Designing a minibinder against Burkholderia phosphoglycolate phosphatase

The target is phosphoglycolate phosphatase from Burkholderia, an enzyme that removes the phosphate from 2-phosphoglycolate.

Target sequence: MKPHRPLVALDFDGTLVSCKEKQLYALDEASKLHHVAYDAHDTFWDLKRNGSSTLKALTATGVDEVQASKIAAAWIDIVESEQASEHDRLLPDVADALRGLAASADLMLLSARRNAALLERQLVSLDLLKFFPIWETVSPLGGVSNSKAQRLVHHRACCYVGDTESDWSASVAAALPFYLLSTGQRSNSFFETHFLDLENAPPVIYGNFQHVADAIKHDILS

Starting minibinder, 64 residues: MPRDMSEDEFIEELLKLILQLLEALEDAGKGGDSGDNEDFIVYLIQKIIDLVESYFRSRRRRRR

A model of the two together, with the target as the first chain:
Amino acid sequence: MKPHRPLVALDFDGTLVSCKEKQLYALDEASKLHHVAYDAHDTFWDLKRNGSSTLKALTATGVDEVQASKIAAAWIDIVESEQASEHDRLLPDVADALRGLAASADLMLLSARRNAALLERQLVSLDLLKFFPIWETVSPLGGVSNSKAQRLVHHRACCYVGDTESDWSASVAAALPFYLLSTGQRSNSFFETHFLDLENAPPVIYGNFQHVADAIKHDILS
Amino acid sequence: MPRDMSEDEFIEELLKLILQLLEALEDAGKGGDSGDNEDFIVYLIQKIIDLVESYFRSRRRRRR
């Protein structure tokens, strides 16, 4: 490649793959571990998509606060387990969109996960590793936005794609264009409220990754 | 058999967790309520509780 190719950075969970099913798996396993028969899964997920913590979602659905704290802590470890990762599914049209984007840009993956080896195995099994000559993890346990911003700047990414307000914060700190998806952790209504009075709010909330890829081609790669 | 943690190792690990917790609490104050931050705070508090319980349970065994 003789002209420098732009480098597009992508989040993983909720951006390229589903994130709901592994979180509900972890909820069930953490609840079993602490002897709670949990049965409000749809409400739990709606609360999480609206910005609630796992603790708040549990207490709002009737779990005792002491038990909810234990379940929420266990949930953080279980959601990163290999067994939880088996619930991840490629989101619609992602493979085709990545092929189209890779024609005009280099891609990097930047994911908030503790287990890089598990991420690599998932990329192999989903046939995605070939798209990412650069793929990295940062700890999901505190400082996520700043950690992601440091890596975005280090690699000189030209834009960032994600599904959370933390991803947006990383892009602001890195001074990058940001493309926001509502396919993962947060709902459209959460973002509409969250960004209402904020400077530099993303102008669009995208409903699927193909639309993001098309927007990047138009805005940055044309 | 896992060896029991020394008092110095316990203090060091406890201080690490407390410093992480203080940083997480400061971040929560700057950003308002964030579900991810609250989950991390809850996680750290539970890890501190587990560390303390494990250390003093092991000390009771040594006194026998």

The site includes target residues Lys48 to Lys56, a helix face from Ser69 to Asp77, and a loop around Leu141. The starting binder meets it with its second helix. All structures and outcomes here are computed rather than measured, each effect coming from a comparison of how predicted interfaces score. Every mutant is built on the current lead, the best design so far, and judged against it.

The first mutant has glutamate in place of binder Asp39 and arginine in place of Tyr43, and is far less likely to bind, by the model. Asp39 forms a salt bridge with target Lys48 and hydrogen bonds with Thr54, while Tyr43 lies against target Ala73 and Ile76 and hydrogen-bonds to Asp77. The mutant cannot be placed reliably, and neither replacement can be blamed alone.

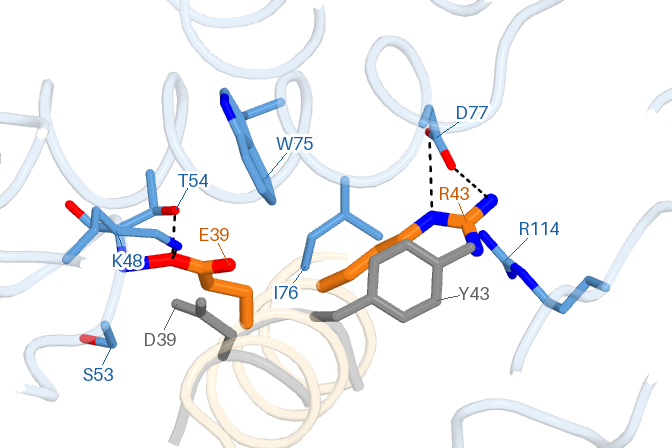
Glutamate in place of Asp39 and arginine in place of Tyr43, with old side chains gray, new ones orange, and target residues including Lys48, Thr54 and Asp77 blue. Dashes in these pictures mark polar contacts in a single prediction; only those that persist from model to model count as bonds in the text.

Aspartate in place of Tyr43, alone, is far inferior by the score. Again no dependable pose emerges. Plausibly, a short acid cannot cover the helix as the ring does, and is repelled by target Asp77.

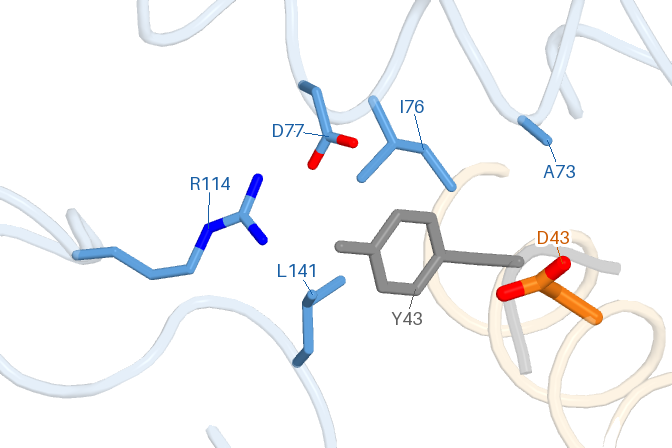
Aspartate in place of Tyr43, with target Ala73, Ile76 and Asp77.

With leucine in place of Asp33 and asparagine in place of Ser34, the binder is more likely to bind, by the model. Neither original loop residue holds a stable contact, nor does the leucine, and Asn34 only grazes target Glu165. The contacts do not explain the gain, but both replacements pass into the current lead.

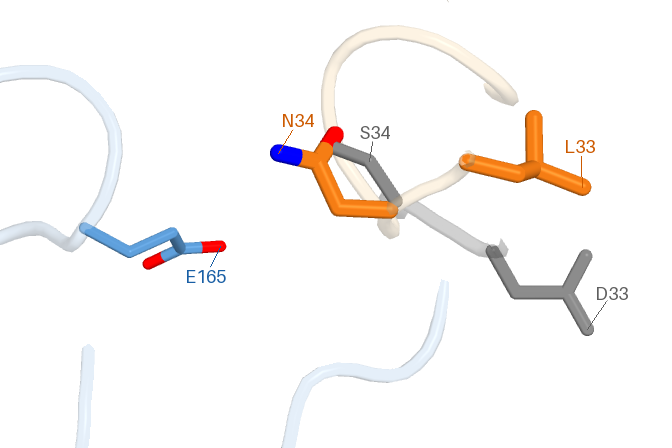
Leucine in place of Asp33 and asparagine in place of Ser34, with target Glu165.

Glutamate in place of Asp27 with asparagine in place of Leu44 is superior by the score. Asp27, on the binder's first helix, hardly reaches target Gly143. One carbon longer, glutamate hydrogen-bonds to the backbone of target Val144, Ser145 and Asn146, at the start of a helix, where free amide groups typically welcome a negative charge. Asn44 bonds to the backbone of target Leu141, whereas Leu44 has no lasting partner. Binder Gln20, Glu23 and Ala24 also join the interface. Either replacement may drive the gain, and both are carried forward.

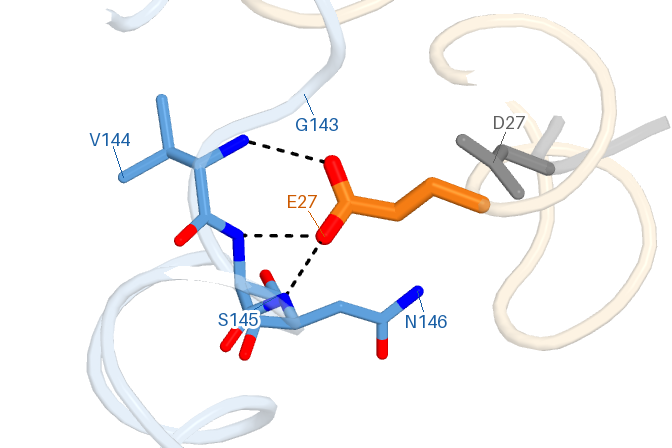
Glutamate in place of Asp27, with target Gly143, Val144, Ser145 and Asn146.

Lysine in place of Glu23 makes this new lead less likely to bind, by the model. Both side chains rest on target Gly142, but neighbouring binder Ala24 loses its backbone hydrogen bond to that glycine. Other contacts appear, so the cause is unclear.

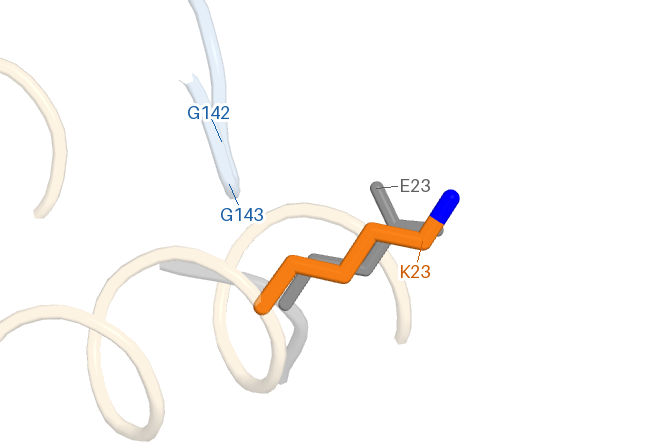
Lysine in place of Glu23, with target Gly142 and Gly143.

The mutant with aspartate in place of Tyr43 and histidine in place of Lys47 is far inferior by the score. In the current lead, Tyr43 also touches target Leu141 and hydrogen-bonds to Arg114. Aspartate pairs with that arginine, but gives up most of the packing and sits near the like charge of target Asp77. Histidine loses the lysine's salt bridge to Asp77. The new ion pair apparently cannot repay these losses.

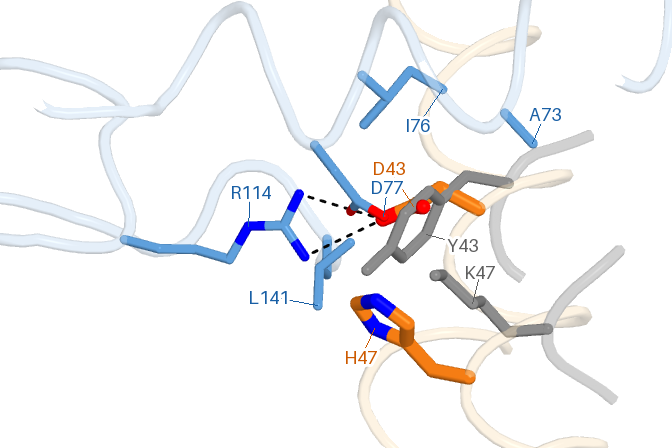
Aspartate in place of Tyr43 and histidine in place of Lys47, with target Ile76, Asp77 and Arg114.

Tyrosine in place of Ala24 and lysine in place of Glu27 give a design far less likely to bind, by the model. The tyrosine leans on target Leu141, but binder Gln20 and Asn44 lose their hold on it. Lysine touches target Gly142 and, being unable to accept hydrogen bonds, replaces none of those made by glutamate. Crowding and charge reversal may both contribute.

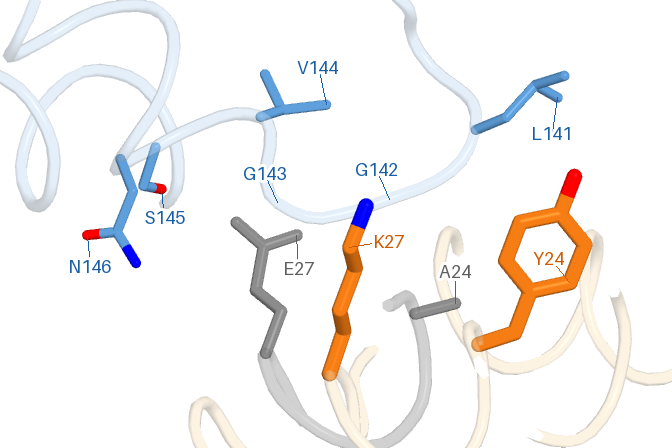
Tyrosine in place of Ala24 and lysine in place of Glu27, with target Leu141 through Asn146.

Arginine in place of Asn34 is inferior by the score. Faint contact with target Glu165 and Ser166 gives way to equally faint contact with His194, and no salt bridge forms. Such marginal contacts leave the decline unexplained.

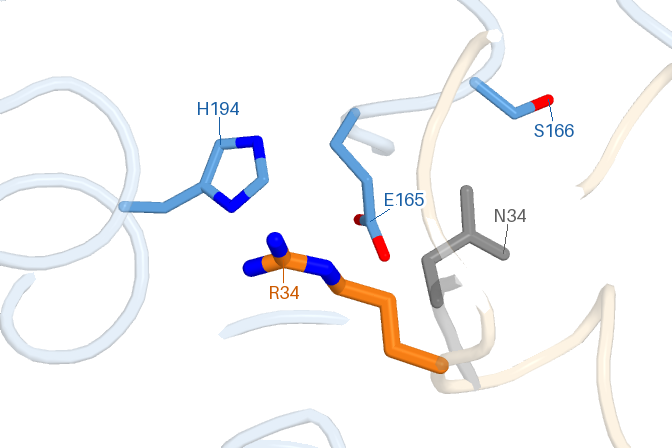
Arginine in place of Asn34, with target Glu165, Ser166 and His194.

With glycine in place of Asp39 and arginine in place of Lys47, the mutant is far inferior by the score. Glycine has no side chain to engage target Lys48 or Thr54, and may also loosen the binder's helix. Arginine keeps the positive charge yet fails to hold target Asp77, so two polar anchors disappear together.

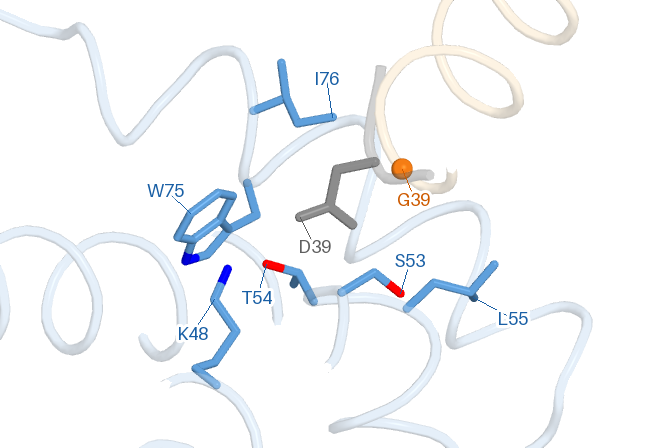
Glycine in place of Asp39, with target Lys48, Ser53 and Thr54.

Tyrosine in place of Asp36 plus asparagine in place of Glu38 is far less likely to bind, by the model. In the current lead these acids pair with target Arg186 and Lys56, respectively. Tyrosine merely brushes target Glu165, and asparagine keeps only the contact and hydrogen bond with Ser53. The lost salt bridges are a likely cause, though their shares are unknown.

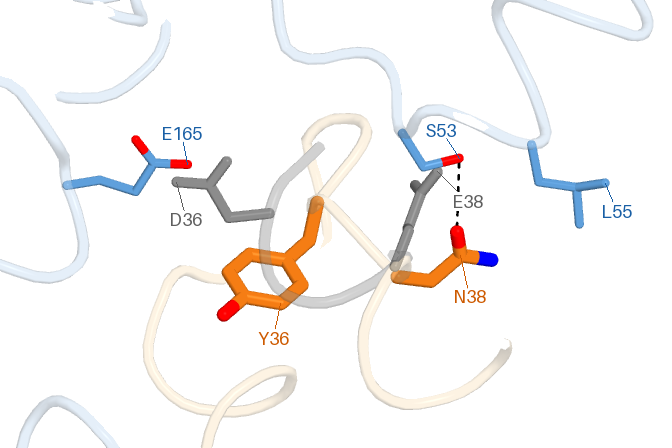
Tyrosine in place of Asp36 and asparagine in place of Glu38, the old binder overlaid on the new pose, with target Ser53, Leu55 and Glu165.

Histidine in place of Asp39 is far inferior by the score. Its ring gains contact with target Trp75 and Ile76 but forfeits the Lys48 salt bridge and the Thr54 hydrogen bonds, and binder Glu38 lets go of target Ser53. Extra packing seems a poor substitute for a well-placed carboxylate.

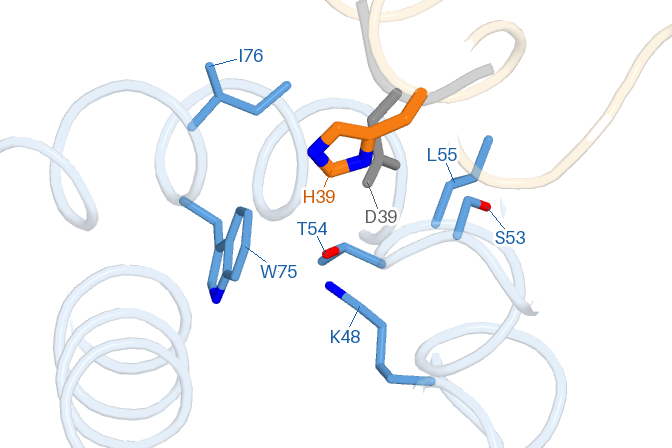
Histidine in place of Asp39, with target Lys48, Thr54, Trp75 and Ile76.

A mutant carrying leucine in place of Glu23 and asparagine in place of Glu38 is far less likely to bind, by the model. Leucine still rests on target Gly142, while asparagine again keeps Ser53 and loses Lys56. This suggests that the charge of Glu38 matters, although that replacement is not tested alone.

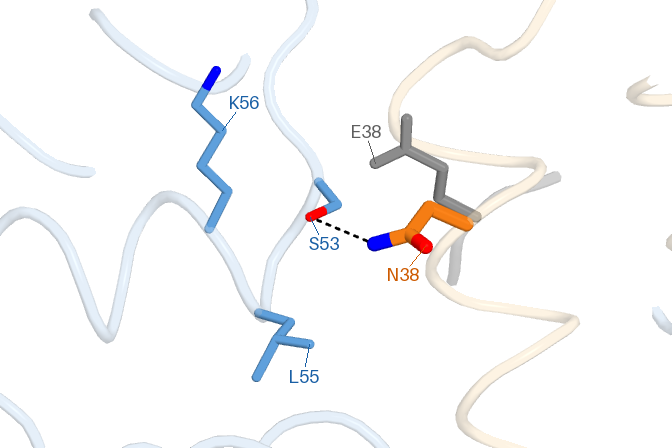
Asparagine in place of Glu38, with target Ser53, Leu55 and Lys56.

Tyrosine in place of Glu27 with glutamine in place of Val42 is inferior by the score. The ring lies over target Gly142 and Gly143 without glutamate's backbone bonds, and binder Gln20, Glu23 and Ala24 lose their contacts. Glutamine touches target Leu55 where valine touches Ser69. The loosened first helix is a plausible cause.

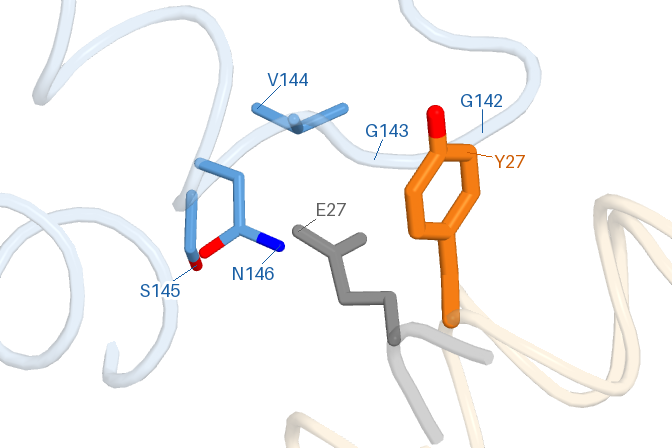
Tyrosine in place of Glu27, with target Gly142 through Asn146.

Leucine in place of Lys47 leaves the design less likely to bind, by the model. The salt bridge to target Asp77 vanishes, leucine finds no partner, and binder Val42 and Gln46 slip from target Ser69 and Ala73. The lysine probably helps hold the two helices together.

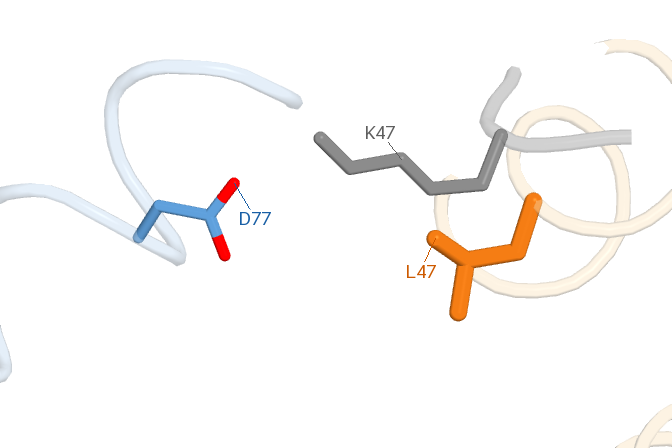
Leucine in place of Lys47, with target Asp77.

Glutamate in place of Asp39 is about equal by the score. It preserves the bonds to target Lys48 and Thr54 and adds contact with Ile76. Set beside glycine and histidine, this suggests that the carboxylate matters more than its reach. The current lead keeps aspartate.

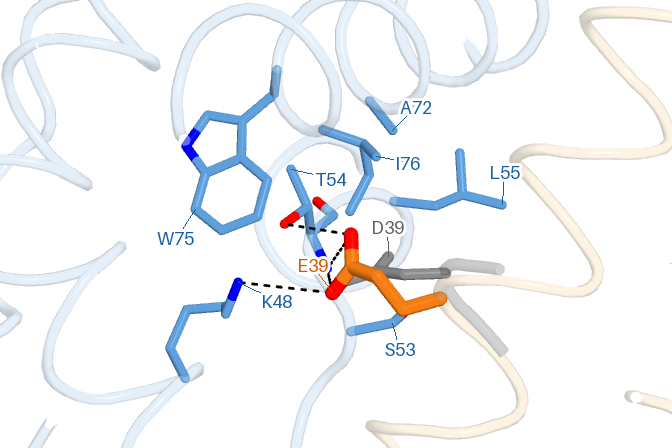
Glutamate in place of Asp39, with target Lys48, Thr54 and Ile76.

With arginine in place of Glu27 and serine in place of Gly35, the mutant is far less likely to bind, by the model. Serine firms up glycine's glancing contacts, touching target Ser53 and hydrogen-bonding to Arg186. Arginine, however, retains only target Gly143, and the other first-helix contacts fall away. As with lysine, a positive charge probably suits the start of the target helix badly.

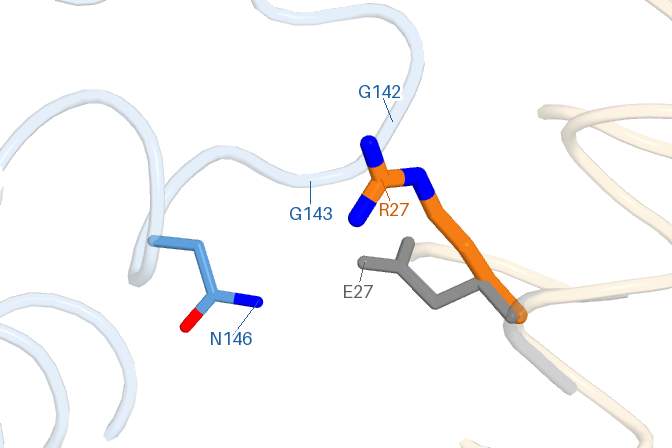
Arginine in place of Glu27, the old binder overlaid on the new pose, with target Gly142, Gly143 and Asn146.

Alanine in place of Phe40 is superior by the score and is kept. Phenylalanine touches target Ile76, Pro140 and Leu141, and alanine only Leu141. Meanwhile binder Asp39, Val42 and Gln46 settle against target Ile76, Leu55 and Ser69, respectively, so removing bulk may let the helix seat better. The backbone bond from binder Ala24 is lost here too, so it appears dispensable.

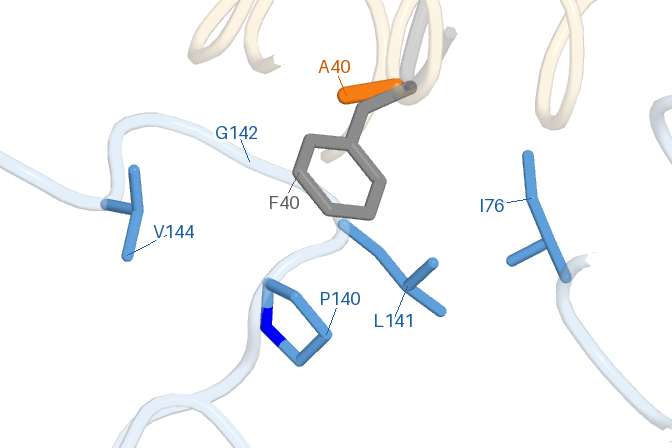
Alanine in place of Phe40, with target Ile76, Pro140 and Leu141.

This mutant is the best design overall, carrying Glu27, Leu33, Asn34, Ala40 and Asn44. It is far more likely to bind than the start, by the model, and its interface is predicted with confidence.

Final sequence: MPRDMSEDEFIEELLKLILQLLEALEEAGKGGLNGDNEDAIVYNIQKIIDLVESYFRSRRRRRR

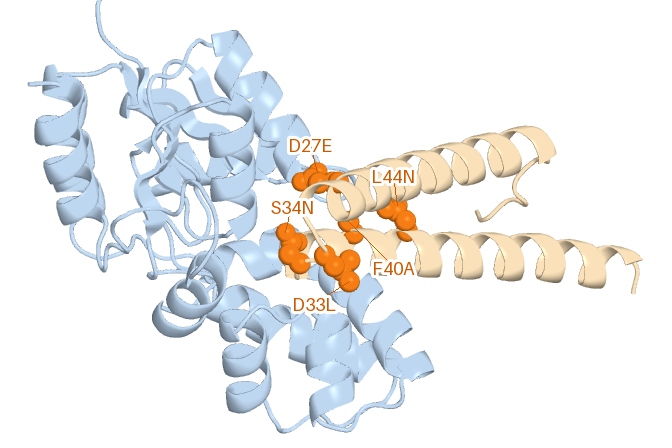
The final complex, with the target pale blue, the binder pale orange, and side chains that differ from the start as orange spheres.

The predictions favor a binder that engages this target with two helices. On the first, they favor glutamate at position 27, reaching the backbone of target Val144 and Ser145. On the second, they favor an acid at 38 for target Lys56, either acid at 39 for target Thr54, tyrosine at 43 to cover target Ile76 and bond with Asp77 and Arg114, and lysine at 47 for target Asp77. A small side chain is preferred at 40. Asparagine at 44 supplies a bond to the target's Leu141 backbone, though its benefit is not separated from that of Glu27.

The predictions disfavor histidine at binder position 39, aspartate at 43, leucine at 47, lysine at 23 and arginine at 34. Paired replacements also argue against giving up the acids at 27 and 38. Overall, they reward well-placed polar groups and a snug fit over added bulk.